# Tuning an antibody against the WDR59 RWD domain

The target is the RWD domain of human WDR59, a GATOR2 complex protein: QEFSLINVQIRNVNVEMDAADRSCTVSVHCSNHRVKMLVKFPAQYPNNAAPSFQFINPTTITSTMKAKLLKILKDTALQKVKRGQSCLEPCLRQLVSCLESF

The starting binder is an antibody Fv: VH: QVQLQQSGPRLVRPSQTLSLTCAISGDSITTINILWSWIRQSPSRGLEWLGRTYYDFRWYNDYAVSVKSRITVNPDTSRNQFTLQLNSVTPEDTALYYCARMLDNGDDGEEPKVYWGQGTLVTVSS VL: QSALTQPASVSGSPGQSITISCTGTSSDVKNLLLVSWYQQHPDKAPKVLLYEVNKRISGVSSRFSGSKSGNTASLTISGLQAEDQADYHCSSLTGDLLYVFGGGTKLTVL

The site centers on the target stretch from Ile56 to Thr62, mostly a run of small polar and nonpolar loop residues around Pro58. A helix follows, bearing Ser63 and Lys66, and nearby strands present Glu16, Arg34 and Lys36. Residues are numbered sequentially along each chain, not by an antibody scheme. All structures and binding effects here are computed estimates that experiments would have to confirm.

Round 1. Heavy-chain aspartate 104 changes to glutamine, heavy-chain asparagine 105 to threonine, and light-chain leucine 34 to isoleucine. On the target, the aspartate rests against Pro58, the asparagine hydrogen-bonds to the Ile61 backbone, and the leucine covers Thr60 through Thr62. Predicted affinity is about the same, so the starting design remains the current lead. The glutamine bonds to the target Thr59 backbone and the threonine to target Lys66, but the isoleucine keeps only Thr62. Gains and losses may cancel.

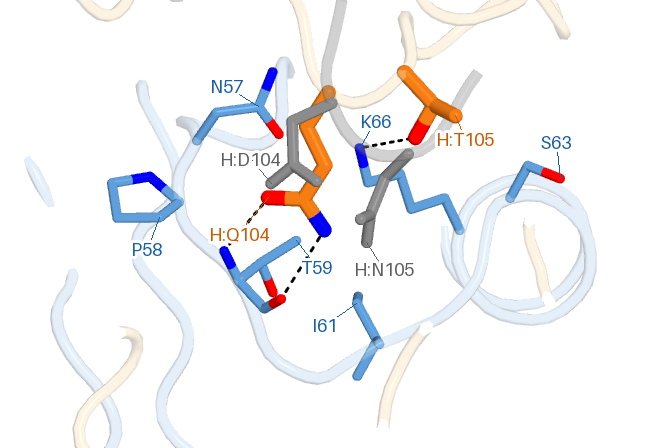
Heavy-chain aspartate 104 to glutamine and asparagine 105 to threonine, with old side chains gray, new ones orange, and target residues including Pro58, Thr59 and Lys66 blue. Here and below, any dashes link polar atoms that lie close in one sampled model; a bond that most other predictions lack is treated as absent in the text.

Round 2. Heavy-chain aspartate 104 to glutamine, beside target Pro58, is now paired with light-chain glycine 95 to serine, where the glycine only grazes target Arg34. The variant is a better predicted binder and becomes the current lead. The glutamine lies along target Asn57, Pro58 and Thr59 and hydrogen-bonds to the Thr59 backbone. Its longer, neutral amide plausibly suits this loop, although the serine, with little change in contact, may also contribute.

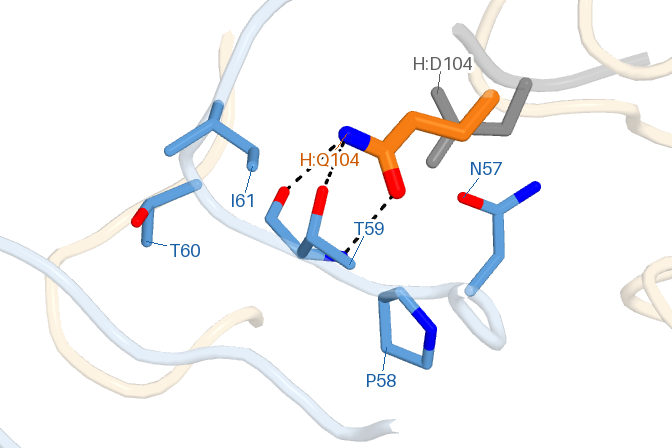
Heavy-chain aspartate 104 to glutamine, beside target Asn57 through Ile61.

Round 3. The heavy chain takes threonine 31 to lysine and glutamine 104 to aspartate. The threonine has no stable target contact, while the glutamine holds the target Thr59 backbone. This pair scores far below the current lead. The aspartate forms a salt bridge with target Lys66, but the backbone bond disappears, as do salt bridges to target Glu16 and Lys36. One new charge pair apparently cannot repay those losses.

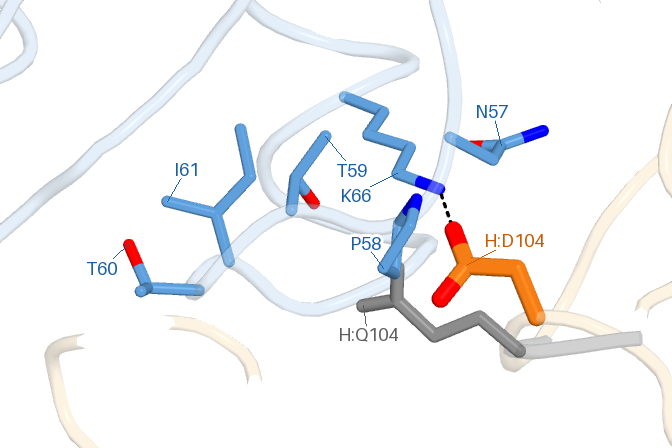
Heavy-chain glutamine 104 to aspartate, with target Asn57, Thr59 and Lys66.

Round 4. The mutations are heavy-chain isoleucine 32 to threonine, light-chain leucine 33 to tyrosine and light-chain glutamate 52 to asparagine. The isoleucine has no lasting contact, the leucine touches target Met65, and the glutamate hydrogen-bonds to both backbone and side chain of target Ser63. Predicted affinity is far lower. The antibody cannot be placed reliably, so new contacts are unknown. Losing the glutamate's hold on the helix and adding a bulky ring are both possible causes.

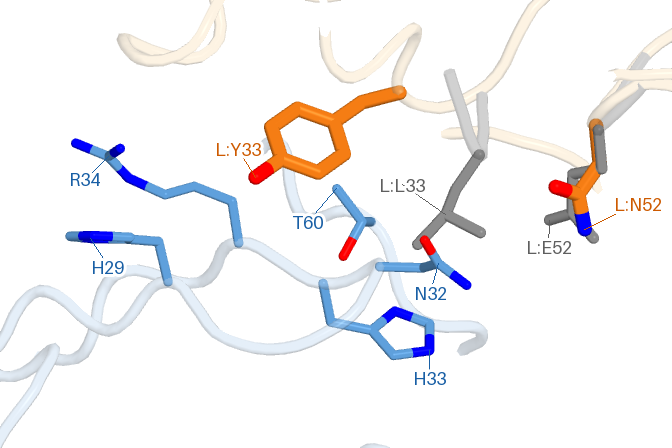
Light-chain leucine 33 to tyrosine and glutamate 52 to asparagine, with the old binder overlaid on the new pose near target Asn32, His33 and Arg34.

Round 5. Heavy-chain threonine 30 goes to serine, aspartate 56 to isoleucine, and glutamine 104 to aspartate. The threonine lacks a steady partner, the original aspartate pairs with target Lys36 and touches Ile56, and the glutamine bonds to target Thr59. The combination is disfavored by the calculation. The isoleucine still touches target Ile56 but cannot form a salt bridge, and the new aspartate again trades Thr59 for Lys66. The lost polar contacts may explain the decline.

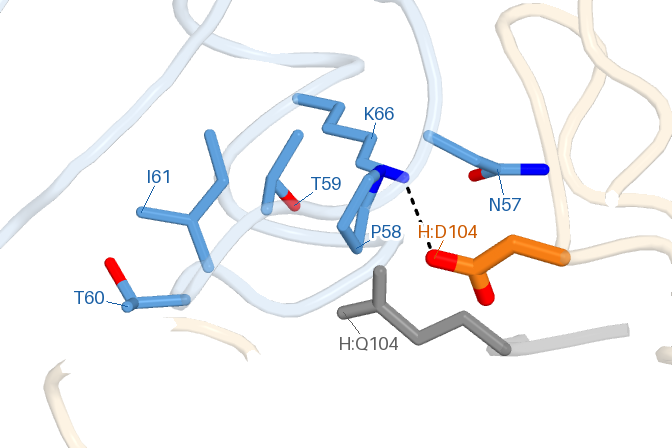
Heavy-chain glutamine 104 to aspartate, near target Asn57 through Ile61 and Lys66.

Round 6. Light-chain leucine 33, against target Met65, changes to glutamine, and light-chain lysine 55, hydrogen-bonded to target Ser63, changes to histidine. The result scores level with the current lead and is not kept. The glutamine meets target Thr62, while the histidine makes no persistent contact. The lysine's bond therefore seems dispensable in this combination.

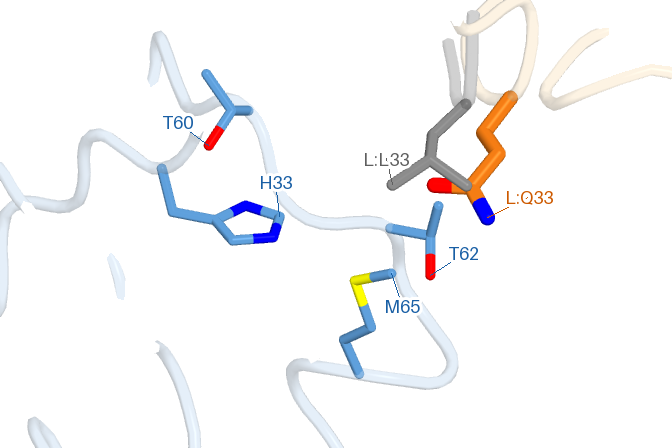
Light-chain leucine 33 to glutamine, with target His33, Thr62 and Met65.

Round 7. Heavy-chain tyrosine 60 changes to arginine, light-chain aspartate 96 to asparagine, and light-chain leucine 97 to glycine. On the target, the tyrosine bonds to Lys36, the aspartate pairs with Arg34, and the leucine covers Arg34 and Pro58 through Thr60. Predicted affinity hardly moves, and the current lead stands. The arginine takes over a salt bridge to target Glu16 from heavy-chain Arg58 but sits near the target's positive Lys36. The asparagine reaches target His29, while the glycine gives up packing, suggesting an even trade overall.

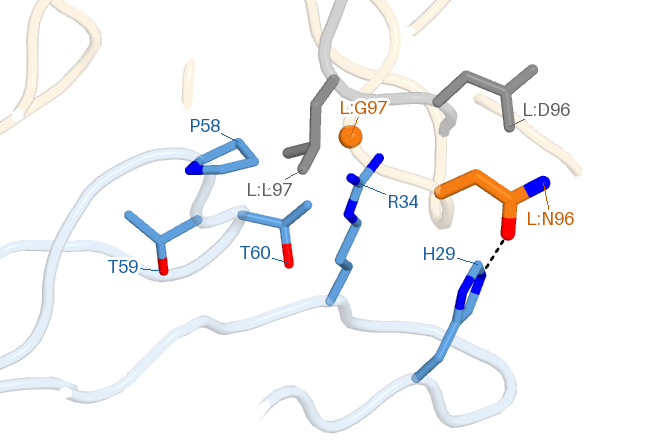
Light-chain leucine 97 to glycine and aspartate 96 to asparagine, with target His29, Arg34 and Thr60.

Round 8. Heavy-chain glutamine 104 to aspartate accompanies light-chain leucine 97 to valine. Both old residues touch target Pro58 and Thr59. The calculation has no clear preference, so neither mutation is retained. The aspartate loses steady contact, while the valine keeps target Arg34, Pro58 and Thr59. These contacts do not explain why removing the glutamine is tolerated here.

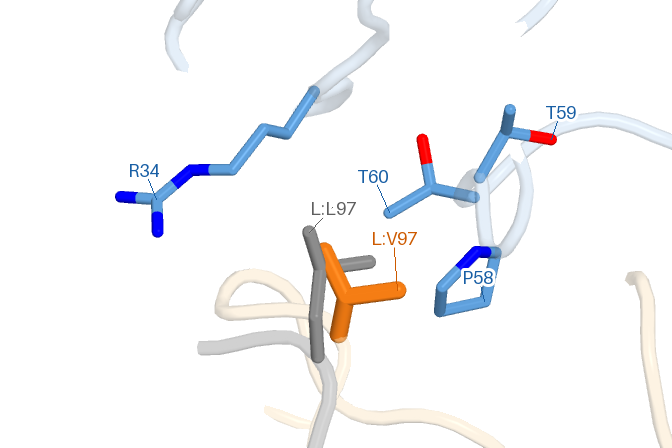
Light-chain leucine 97 to valine, beside target Arg34 and Pro58 through Thr60.

Round 9. Heavy-chain aspartate 56 goes to threonine, heavy-chain tryptophan 59 to phenylalanine, and light-chain aspartate 96 to serine. The aspartates form salt bridges with target Lys36 and Arg34, respectively, and the tryptophan has no regular contact. Scoring slightly above the current lead, this variant replaces it. The threonine keeps target Ile56, the serine only brushes Arg34, and the phenylalanine finds no partner. The two lost bridges may have been worth little, since pairing charges also costs them contact with water.

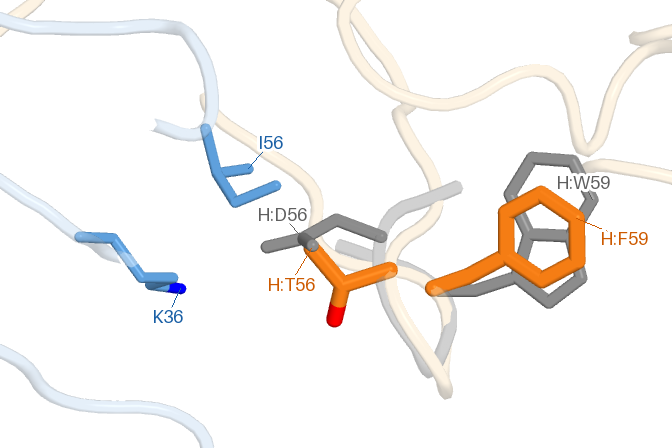
Heavy-chain aspartate 56 to threonine and tryptophan 59 to phenylalanine, with target Lys36 and Ile56.

Round 10. The heavy chain takes glutamine 104 to aspartate and asparagine 105 to tryptophan. The glutamine bonds to the target Thr59 backbone, and the asparagine sits against target Ser63 and bonds to Asn57 and Lys66. This is a poorer predicted binder. The aspartate scarcely reaches target Asn57, and the tryptophan leans on Ser63 and Lys66 without bonding to either. Lost hydrogen bonds at either position could be responsible.

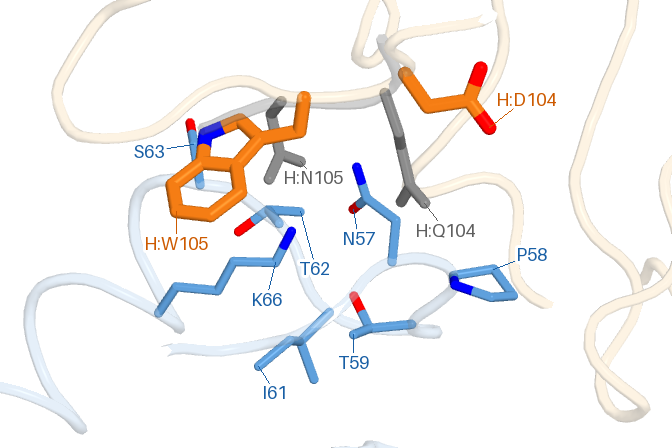
Heavy-chain glutamine 104 to aspartate and asparagine 105 to tryptophan, with target Asn57, Thr59, Ser63 and Lys66.

Round 11. Heavy-chain tyrosine 60 to lysine and asparagine 105 to proline join light-chain leucine 33 to glycine and leucine 97 to valine. The tyrosine and first leucine only skim the target, the asparagine bonds to target Asn57 and Lys66, and the second leucine covers target Arg34 and the central loop. Predicted affinity is essentially unchanged, leaving the current lead in place. Proline keeps a backbone bond to target Lys66, valine stays on the loop, and lysine approaches the like charge of target Lys36. The asparagine's amide appears replaceable.

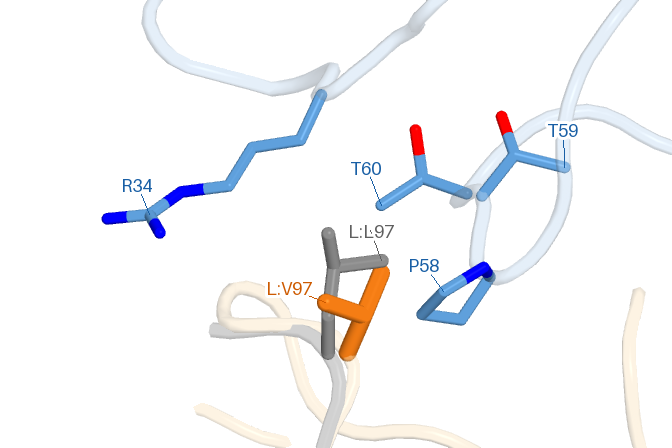
Light-chain leucine 97 to valine, with target Arg34, Pro58, Thr59 and Thr60.

Round 12. Heavy-chain leucine 103 to glutamine and asparagine 105 to alanine come with light-chain leucine 33 to asparagine and leucine 97 to alanine. The first two leucines make marginal contact, the old asparagine engages target Asn57, Ser63 and Lys66, and the last leucine spans target Arg34 and the loop. The set is favored by the calculation and becomes the current lead. Heavy-chain Ala105 keeps the backbone bond to target Lys66, light-chain Ala97 still touches target Arg34 and Pro58, and the other two remain peripheral. Heavy-chain Tyr54, Tyr60 and Asp107 gain contacts with target Lys36, Glu16 and Ala67, respectively. Smaller side chains may let the surfaces settle together, though no mutation is tested alone.

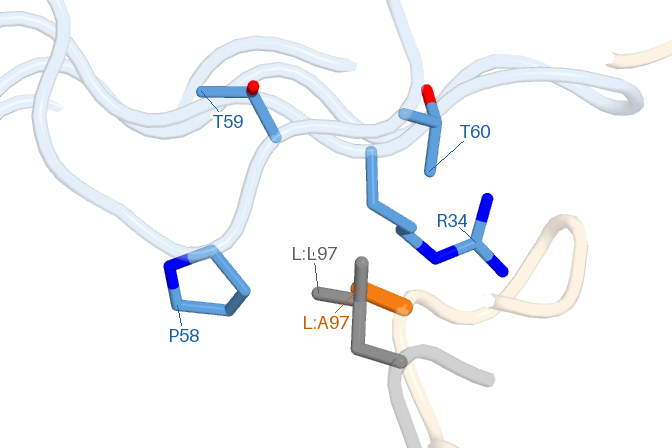
Light-chain leucine 97 to alanine, with target Arg34 and Pro58 through Thr60.

Round 13. Heavy-chain alanine 105, whose backbone bonds to target Lys66, changes to tryptophan, and light-chain leucine 93, just within reach of target Thr59, changes to asparagine. The pair scores below the current lead. The tryptophan spreads over the loop and helix, and the asparagine bonds to the target Thr59 backbone. However, the Lys66 bond is lost, and heavy-chain Asp107 leaves target Lys66 and Ala67. The large ring may displace contacts more useful than those it adds.

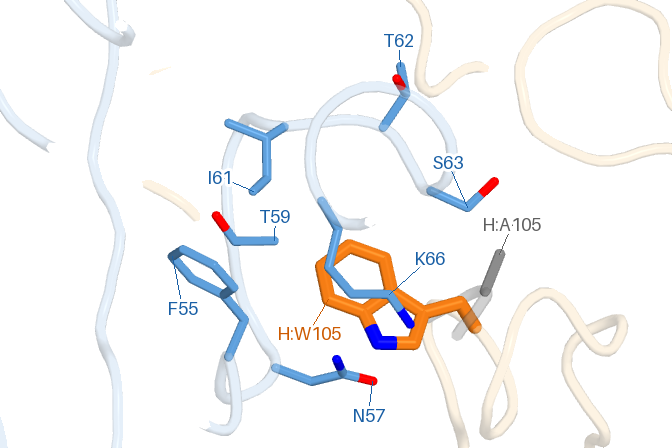
Heavy-chain alanine 105 to tryptophan, with target Thr59, Ile61, Ser63 and Lys66.

Round 14. Heavy-chain threonine 56 goes to aspartate, light-chain valine 53 to tyrosine, and light-chain serine 95 to glycine. The threonine touches target Ile56, the serine touches target Asn32, and the valine has no stable contact. Predicted affinity is lower. The aspartate restores the salt bridge to target Lys36, the tyrosine finds no partner, and the glycine makes only glancing contacts. Lost serine packing or a more flexible antibody loop could contribute.

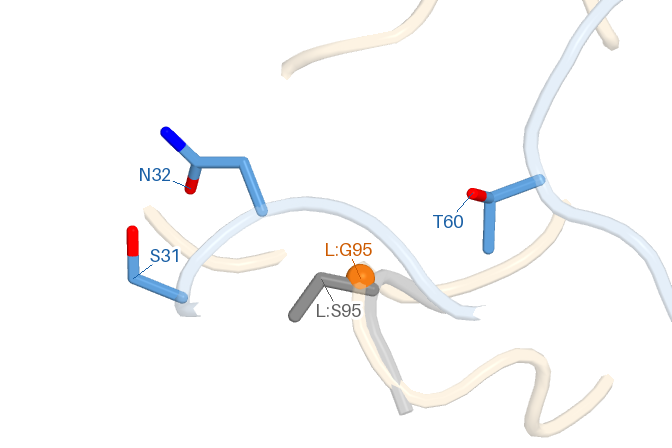
Light-chain serine 95 to glycine, with target Ser31, Asn32 and Thr60.

Round 15. Heavy-chain asparagine 33 to glycine, tyrosine 60 to leucine and alanine 105 to asparagine are combined with light-chain asparagine 31 to glycine. On the target, the old residues respectively bond to the Phe55 and Asn57 backbones, engage Glu16 and Lys36, bond to Lys66, and graze Asn32. A poorer predicted binder results. Heavy-chain Gly33 retains only its backbone bond to target Asn57, and the leucine cannot hydrogen-bond to Glu16. The new asparagine keeps the Lys66 bond, but heavy-chain Asp107 loses helix contacts. The cost is probably shared among these losses.

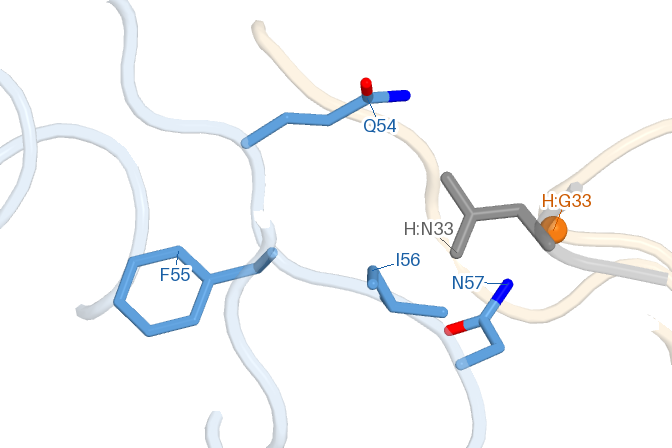
Heavy-chain asparagine 33 to glycine, with target Gln54 through Asn57.

The best design is the lead from round 12, which also carries the mutations of rounds 2 and 9 and is a far better predicted binder than the start. Its sequence is: VH: QVQLQQSGPRLVRPSQTLSLTCAISGDSITTINILWSWIRQSPSRGLEWLGRTYYTFRFYNDYAVSVKSRITVNPDTSRNQFTLQLNSVTPEDTALYYCARMQQAGDDGEEPKVYWGQGTLVTVSS VL: QSALTQPASVSGSPGQSITISCTGTSSDVKNLNLVSWYQQHPDKAPKVLLYEVNKRISGVSSRFSGSKSGNTASLTISGLQAEDQADYHCSSLTSSALYVFGGGTKLTVL

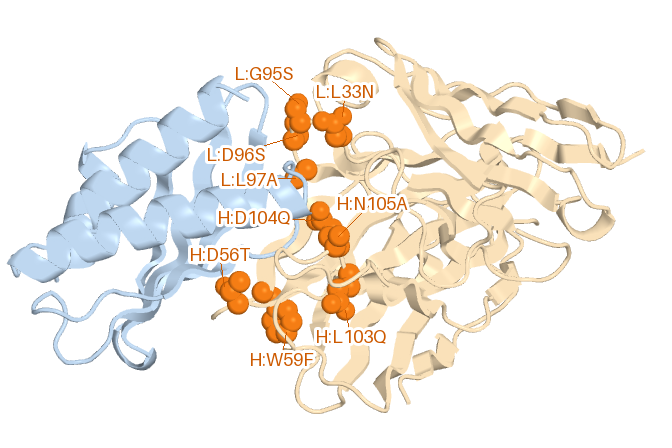
The whole final complex, with the target pale blue, the binder pale orange, and side chains that differ from the start as orange spheres.

The predictions favor a binder that meets the backbone of the target's central stretch with neutral amides. Heavy-chain Asn33 bonds to target Phe55 and Asn57, and heavy-chain Gln104 to target Thr59, while heavy-chain Leu35, Arg52 and Tyr54 surround target Pro58. At the helix, light-chain Glu52 holds target Ser63, and heavy-chain Asp107 lies against target Lys66, Ala67 and Leu70. On the strands, heavy-chain Arg58 and Tyr60 offer target Glu16 a positive charge and a hydroxyl.

Between these anchors, the calculation favors combinations with small side chains: alanine at heavy-chain 105 and light-chain 97, and serine at light-chain 95. Salt bridges to target Arg34 and Lys36 appear optional. The predictions argue against tryptophan at heavy-chain 105, against aspartate at heavy-chain 104 in most settings, and against removing heavy-chain Asn33 or light-chain Glu52. Because every round changes several residues, each of these preferences is an inference that single mutations would need to test.